Biochemist: The target is 5-formyltetrahydrofolate cyclo-ligase from Alphaproteobacteria, sequence: MTAAPTAIADLKEALREQALGRRAALPPTRRIEAGLALAEAAEVLDIVPGAVVSGFWPIRDEIDPRPLMARLQQAGHQLCLPVVRKPHMIFRRLDRETRLVPAGFGTVEPEEASPELRPDVLLVPLAAFDRRGGRLGYGKGHYDTAIAALERLGPVRRIGLAFSVQEVDHVPTEPHDQPLEAILTEAGYRRFDTSVDT
The starting binder, a minibinder, is our first reference: MDLEEEKLLEMFYFYLFFPKESEASESEIKAYKKRYKEFEKKVKKASTIDDDDERYEKLFEYFIEFWNFLWKNFGPR

Co-folded model of the target and the binder:
């Protein structure tokens, strides 16, 4: 009953479809309430004062991180948003004067004039997650690559943002996959068991 | 988008910037409602576009335009 290497890829795709299907089925009321609920958790994330936080622009049915991002900026954190510049991902500052402009794949990014920042904390979008901090992205590997690059120079916190219905029993992991430190959903904040210091 | 969804969306953006109503002045509430109505009109017009790709691109443009206005004018101080 053991899976072949290609069966792992098939399992990942099936899990994406399952979790994204549950997400897509959420009624609009639940989606809006969940996005607002994330903001109530800003303090429990226990982010070091002055830390730079990367958010994201929600695409399709993703949980909306923008209420939380606004709370974090109000608390004194600089914000940034990812900018894909193949083969890399950089991060540009989002402050009150920053205009967002269209970018590929239905997302937006800070205008080119906005300076690059280095995030200390990543709010990470995902398709599915499990109880051990495994996460399943959309298959592009951008965040795994960005995390690896950032950690060459220092630690970076990885906090997944998702709806609670996106939890699955087990996310298959591969050597290049970067786990989450914690997950925040509308149902609450959960840190995963790690011995790594903050 | 039906009428219930339009009302939910208006509430979402309002509470994004004004998590407690007491944090918004009467003039800010008025300005927000006026700008939301302008955004809503643009979204309604774009929603009638027959071509799926063109409709998506217009809606996306209007949502970004609306966000840029809100962030600049009501974003955290």
The structures and binding effects discussed here are all computed, not measured, so experiments could disagree. First mutant: L9I/F12Y, both in the binder's helix 1. Leu9 grazes the target's Ile32, while Phe12 packs on the target's Ile32, Leu36, Asp64 and Pro67. Does the pair favour or disfavour binding?

Structural biologist: It is predicted to disfavour it, strongly, so the reference stays. Tyr12 keeps all of Phe12's packing and adds a hydrogen bond to Asp64. Ile9 has no steady contact, and the binder's Glu5 loses its packing on Pro28. Those small losses don't really explain so large a drop.

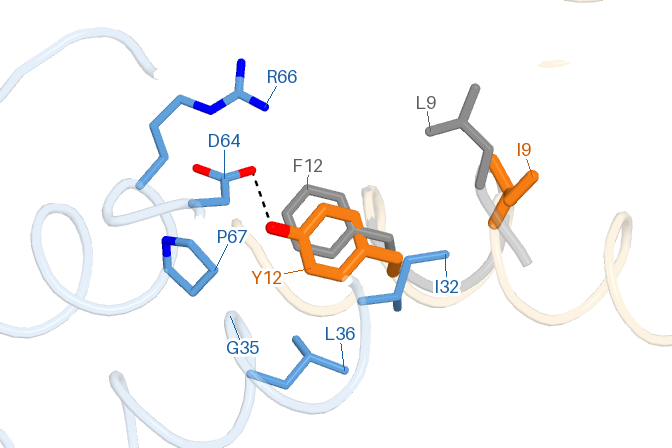
Close-up of L9I/F12Y, with the old side chains gray, the new ones orange and the target's Ile32, Gly35, Leu36, Asp64, Arg66 and Pro67 blue. These views use one predicted model apiece and draw its polar contacts as dashes; the text counts only contacts that most of the models share.

Biochemist: Next, D52P/G75V. Asp52, in helix 3, has no steady target contact; Gly75, in the C-terminal loop, only brushes the target's Arg96. Is this mutant an upgrade or a downgrade?

Structural biologist: A downgrade by prediction, and a large one; the reference is unchanged. Val75 does pack on the target's Gln73 and Arg96, but Asn68, Trp71 and Lys72 of the binder lose packing on Arg99, Asp95 and Glu97. Proline is rigid, so Pro52 may disturb helix 3, though the pair doesn't separate the two changes.

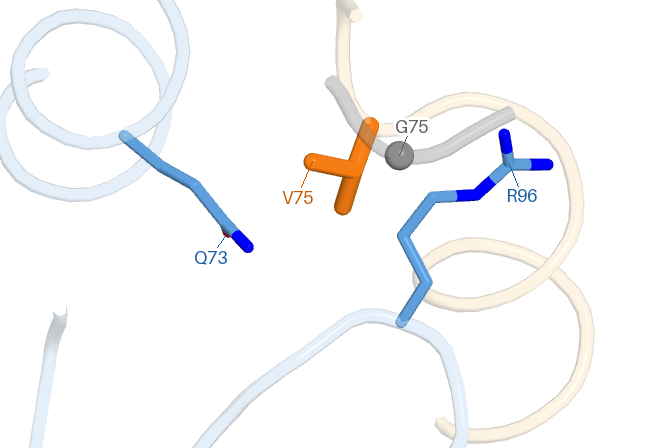
Close-up of G75V, with the target's Gln73 and Arg96.

Biochemist: Now I64M/G75A. Ile64, in helix 3, packs on the target's Pro102 and Val108, and Gly75 still just brushes Arg96. How does binding shift, if at all?

Structural biologist: It shifts sharply downward in the prediction, so we keep the reference. Neither new side chain is placed reliably, so there are no contacts to interpret. Methionine is longer and more flexible than isoleucine and may suit that patch poorly, but Ala75 could share the blame.

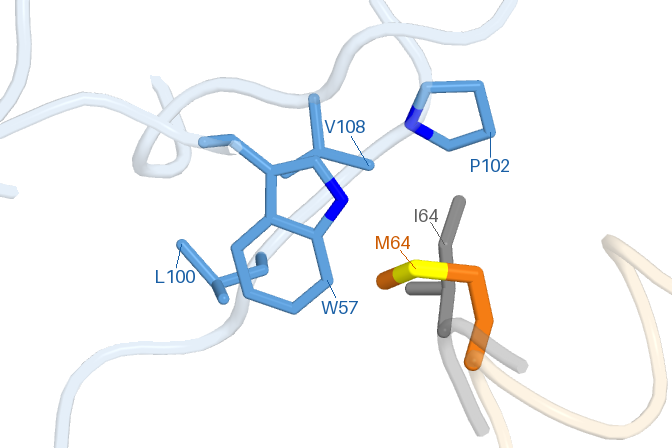
Close-up of I64M, with the target's Trp57, Leu100, Pro102 and Val108.

Biochemist: E5W/P76L changes both ends of the binder. Glu5, in helix 1, packs on the target's Pro28; Pro76, in the C-terminal loop, packs on Ala70, Gln73 and Gln74. Is the mutant predicted to strengthen or weaken binding?

Structural biologist: To weaken it, by a wide margin. The reference stands. The model settles on no trustworthy position for Trp5 or Leu76. Tryptophan is much bulkier than glutamate and may not fit beside Pro28, but that is a guess, and the two changes can't be told apart.

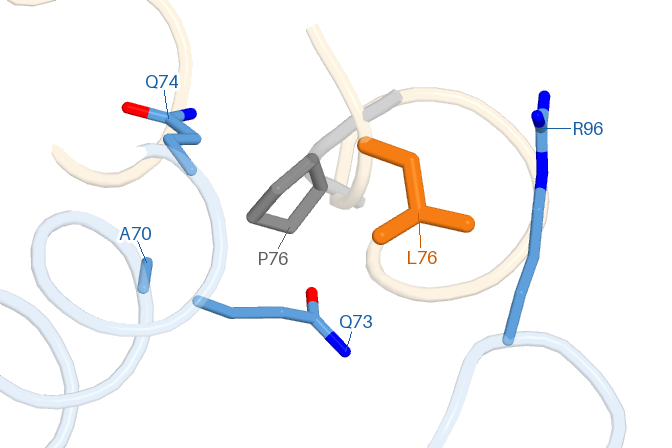
Close-up of P76L, with the target's Ala70, Gln73, Gln74 and Arg96.

Biochemist: Say we engineer in F12M/R77E. Phe12 has the packing we described, and Arg77, in the C-terminal loop, lies against the target's Arg96 despite their like charges. Gain, loss, or no real change?

Structural biologist: A large predicted loss, and the reference remains. Met12 holds on to Ile32 alone, giving up Leu36, Asp64 and Pro67. Glu77 merely grazes Arg96, even though their charges are opposite, and Lys72 loses its packing on Glu97. The likeliest reason is that methionine can't replace the broad face of an aromatic ring.

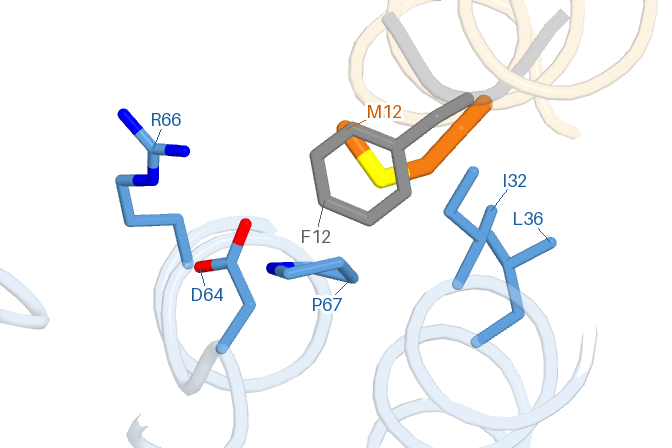
Close-up of F12M, with the target's Ile32, Leu36, Asp64, Arg66 and Pro67.

Biochemist: E6L/F12Y brings Tyr12 back with a different partner. Glu6, in helix 1, has no steady target contact. Is this mutant likely to hurt the interaction?

Structural biologist: No, the prediction is that it helps, clearly enough for E6L/F12Y to become the new reference. Tyr12 again keeps the ring packing and gains the hydrogen bond to Asp64, a sensible match for a polar residue beside greasy ones. Leu6 touches nothing steadily, and its share of the credit is unknown. Glu5 and Lys72 lose some packing, and Arg77 no longer sits close to Arg96's like charge.

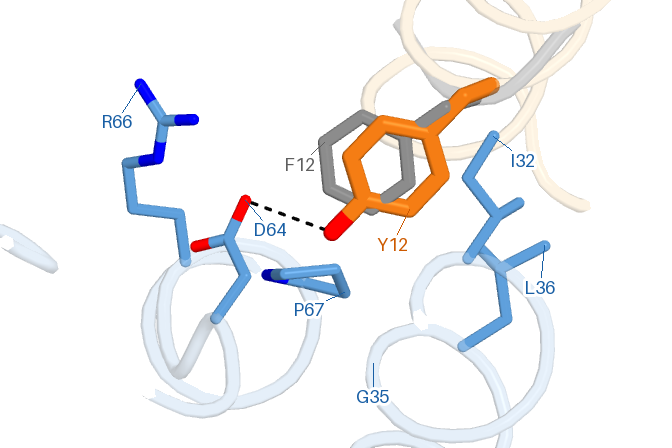
Close-up of F12Y, with the target's Ile32, Gly35, Leu36, Asp64, Arg66 and Pro67.

Biochemist: From that reference, L9E/Y12V. Leu9 now has no steady contact, while Tyr12 packs on Ile32, Leu36, Asp64 and Pro67 and hydrogen-bonds to Asp64. Does this favour or disfavour binding?

Structural biologist: It strongly disfavours it, according to the model, so the reference holds. Val12 reaches only Ile32, and Glu9 finds no partner. Leu8 also loses Thr29, and Trp71 loses Leu79. Valine is probably too small, and has no polar group to offer Asp64.

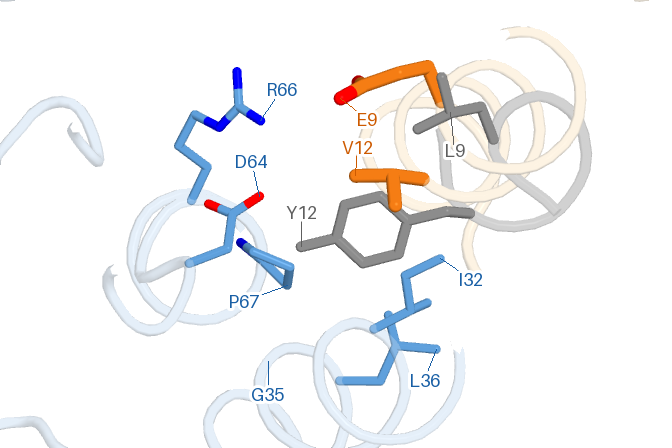
Close-up of L9E/Y12V, with the target's Ile32, Gly35, Leu36, Asp64, Arg66 and Pro67.

Biochemist: Y12A/K72H goes smaller still at position 12. Lys72, in helix 3, makes a salt bridge with the target's Glu97, and its backbone hydrogen-bonds to Arg96. Upgrade or downgrade?

Structural biologist: A steep downgrade, as predicted; we don't carry it forward. Ala12 has no steady contact at all. His72 keeps the backbone bond and adds a side-chain one to Arg96's backbone, but the salt bridge is gone. Losing the whole ring at position 12 is a likely cause, with the lost salt bridge perhaps adding to it.

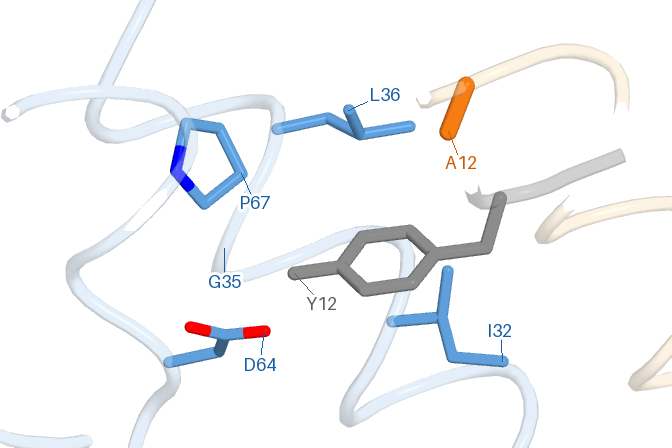
Close-up of Y12A, with the target's Ile32, Gly35, Leu36, Asp64 and Pro67.

Biochemist: Y12H/W67Y keeps a ring at both positions. Trp67, in helix 3, packs on the target's Trp57, Arg66 and Leu100. How does binding shift, if it does?

Structural biologist: Far downward, in the model's estimate, and the reference is kept. His12 retains the hydrogen bond to Asp64 but packs only on Ile32. Tyr67 keeps all three of Trp67's partners. That points towards position 12, where histidine is smaller and more polar than tyrosine, though W67Y isn't cleared.

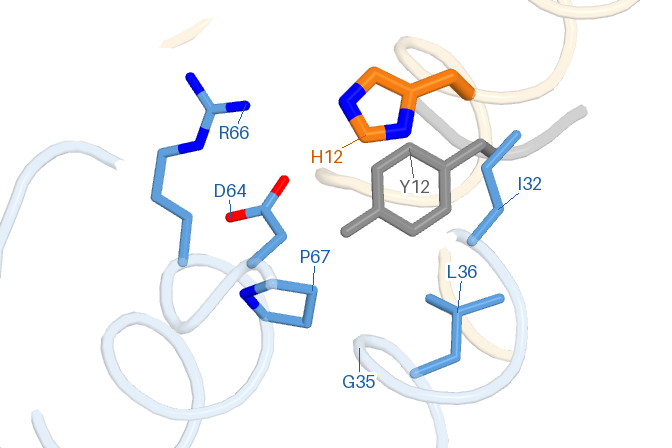
Close-up of Y12H, with the target's Ile32, Gly35, Leu36, Asp64, Arg66 and Pro67.

Biochemist: L16E/F74L next. Leu16, in helix 1, packs on the target's Arg66 and Pro67, and Phe74, in helix 3, barely reaches Arg96. Is binding predicted to strengthen or weaken?

Structural biologist: To weaken greatly, leaving the reference in place. Glu16 only skims Leu36 and Arg71 and forms no salt bridge, while Leu74 touches Arg96 as faintly as Phe74 did. New packing by Leu9 on Ile32 and Phe17 on Ala70 doesn't make up for it. A charged group is probably a poor substitute for a greasy one against Pro67.

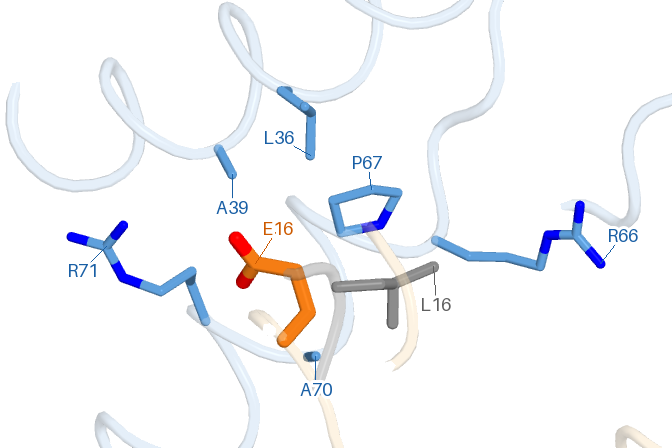
Close-up of L16E, with the target's Leu36, Ala39, Arg66, Pro67, Ala70 and Arg71.

Biochemist: Suppose we engineer in E5Q/N68D. Glu5 now only grazes Pro28. Asn68, in helix 3, packs on the target's Arg99, and its side chain hydrogen-bonds to Leu100's backbone. Gain, loss, or no real change?

Structural biologist: A heavy loss is predicted, and the reference doesn't move. Neither Gln5 nor Asp68 gets a dependable placement. Aspartate is about the size of asparagine but negatively charged, so charge rather than bulk may be the problem at position 68.

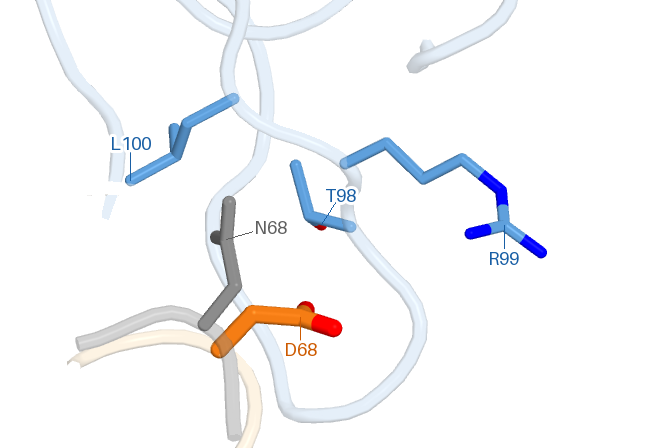
Close-up of N68D, with the target's Thr98, Arg99 and Leu100.

Biochemist: Y15K/F66H swaps two aromatics. Tyr15, in helix 1, packs on the target's Leu36; Phe66, in helix 3, has no steady contact. Is this likely to hurt the interaction?

Structural biologist: No, the model expects it to help, and Y15K/F66H joins E6L/F12Y in the new reference. Lys15 still packs on Leu36, plausibly through its long carbon chain. His66 touches nothing steadily, and Pro76's backbone gains a hydrogen bond to Gln73. The contacts explain little of the improvement, and the two changes aren't separated.

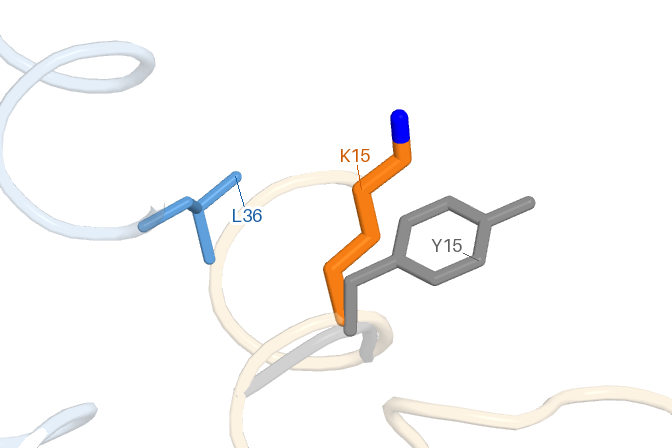
Close-up of Y15K, with the target's Leu36.

Biochemist: On the updated reference, F60M/N68E. Phe60, in helix 3, packs on the target's Pro102, Gly106 and Val108, and Asn68 has the contacts we described. Does the mutant favour or disfavour binding?

Structural biologist: The prediction is that it disfavours it, by a lot, so the reference stays. Met60 touches Trp57 and Gly106 but loses Pro102 and Val108. Glu68 keeps the bond to Leu100's backbone yet no longer packs on Arg99. Tyr56 gains a hydrogen bond to Gly106's backbone, while Trp71 loses Leu94 and Pro76 its bond to Gln73. Losing Phe60's aromatic ring may matter, but the pair hides each share.

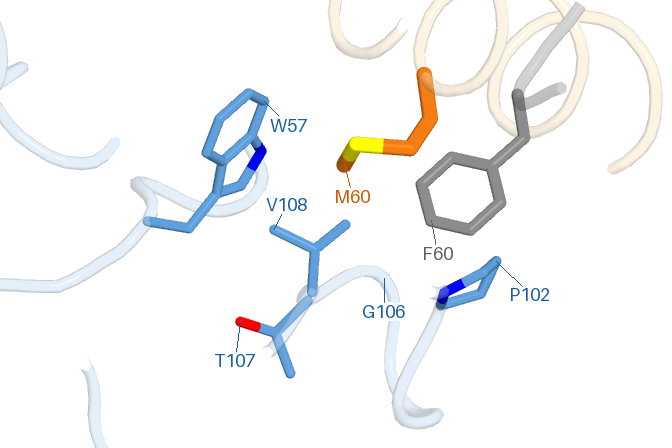
Close-up of F60M, with the target's Trp57, Pro102, Gly106, Thr107 and Val108.

Biochemist: W67F/R77K makes two conservative swaps. Trp67 packs on Trp57, Arg66 and Leu100, and Arg77 lies against Arg96. Upgrade or downgrade?

Structural biologist: Neither; it is predicted to be a sideways move, so it isn't adopted. Phe67 and Lys77 keep their predecessors' partners. Asn68 adds packing on Leu100, while Trp71 loses Gln73 and Asp95, and Pro76 its backbone bond. The balance probably holds because one swap preserves aromaticity and the other positive charge.

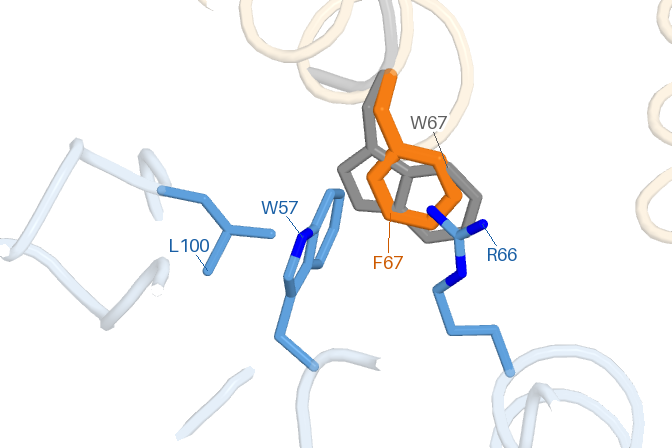
Close-up of W67F, with the target's Trp57, Arg66 and Leu100.

Biochemist: I64V/G75V trims one side chain and adds another. Ile64 packs on Pro102 and Val108, and Gly75's backbone now hydrogen-bonds to Arg96. How does binding shift, if at all?

Structural biologist: It hardly shifts in the prediction, and the reference is retained. Val64 keeps Val108 but drops Pro102. Val75 keeps the backbone bond and packs on Ala70. Asn68 gains Leu100, while Trp71 loses Asp95, Asn73 its backbone bond to Arg96, and Pro76 its packing on Ala70. Valine is nearly as greasy as isoleucine, which may be why the trim is tolerated.

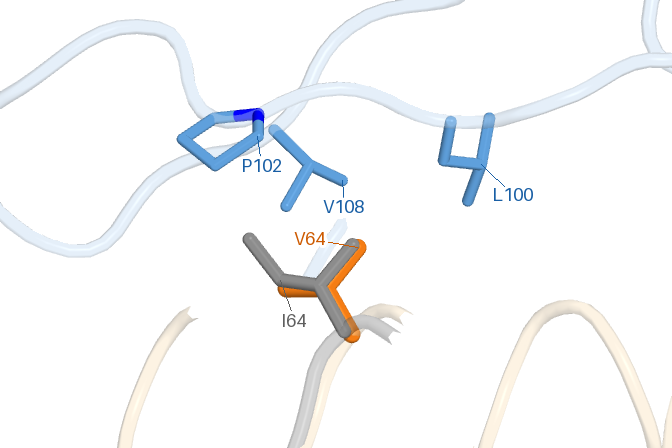
Close-up of I64V, with the target's Leu100, Pro102 and Val108.

Biochemist: N68Q/P76V. Asn68 packs on Arg99 and bonds to Leu100's backbone; Pro76 packs on Ala70, Gln73 and Gln74, with a backbone bond to Gln73. Stronger or weaker?

Structural biologist: Weaker, by a plain margin, is the prediction, and the reference stands. Gln68 keeps Asn68's contacts and adds a bond to Thr98's backbone. Val76 packs on Gln73 and Arg96, losing Ala70, Gln74 and the backbone bond. Ile64 gains Leu100, but Trp71 loses packing on Asp95 and Arg96, and Asn73 its bond to Arg96. The extra hydrogen bond apparently doesn't offset the losses near the C-terminus.

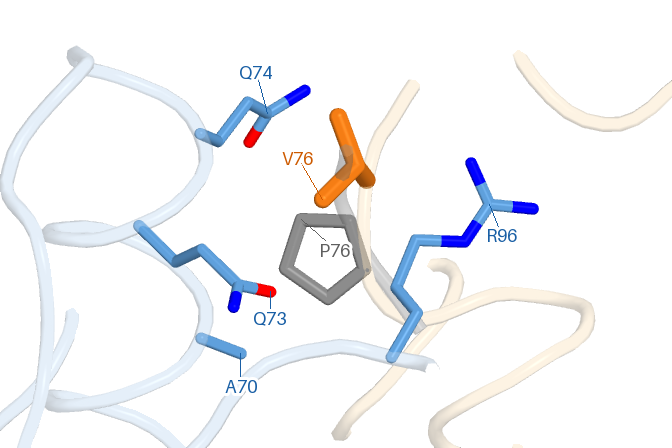
Close-up of P76V, with the target's Ala70, Gln73, Gln74 and Arg96.

Biochemist: So which design is the overall best?

Structural biologist: The one carrying E6L/F12Y/Y15K/F66H, predicted to bind better than the start: MDLEELKLLEMYYFKLFFPKESEASESEIKAYKKRYKEFEKKVKKASTIDDDDERYEKLFEYFIEHWNFLWKNFGPR

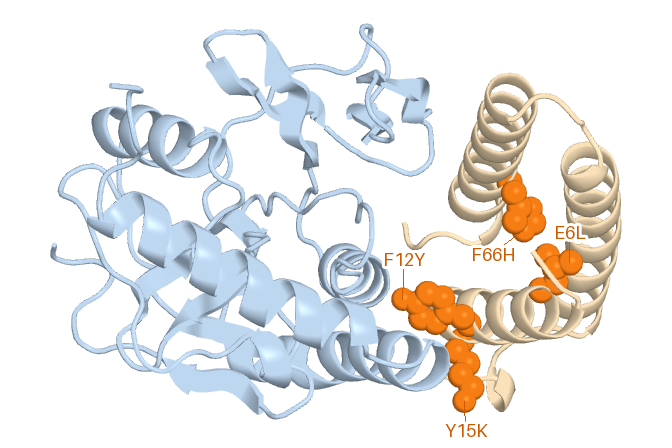
The whole final complex, with the target pale blue, the binder pale orange and the side chains that differ from the start shown as orange spheres.

Biochemist: What, then, does this target want from a binder?

Structural biologist: At position 12, the predictions favour tyrosine: a broad ring for Ile32, Leu36 and Pro67, plus a polar group for Asp64. Methionine, valine, alanine and histidine all cover less and all sit in much weaker mutants, though each came with a second change. Nearby, position 16 seems to want a greasy side chain rather than a charge, and lysine at 15 is compatible with Leu36.

On helix 3, Phe60 and Ile64 serve the greasy patch at Pro102 and Val108. Valine is tolerated at 64, while methionine appears only in much weaker mutants at either position. Position 67 wants an aromatic, and phenylalanine seems to do. Asn68 looks hard to replace, since aspartate, glutamate and glutamine all came in weaker pairs. Trp71, never varied, makes the widest set of contacts and is best left alone. Lys72 suits Glu97, and position 77 accepts arginine or lysine.

What to avoid, then, is shrinking the ring at 12, putting a charge at 16 or 68, or disturbing Pro76, with the caution that paired changes leave most of the individual blame unsettled.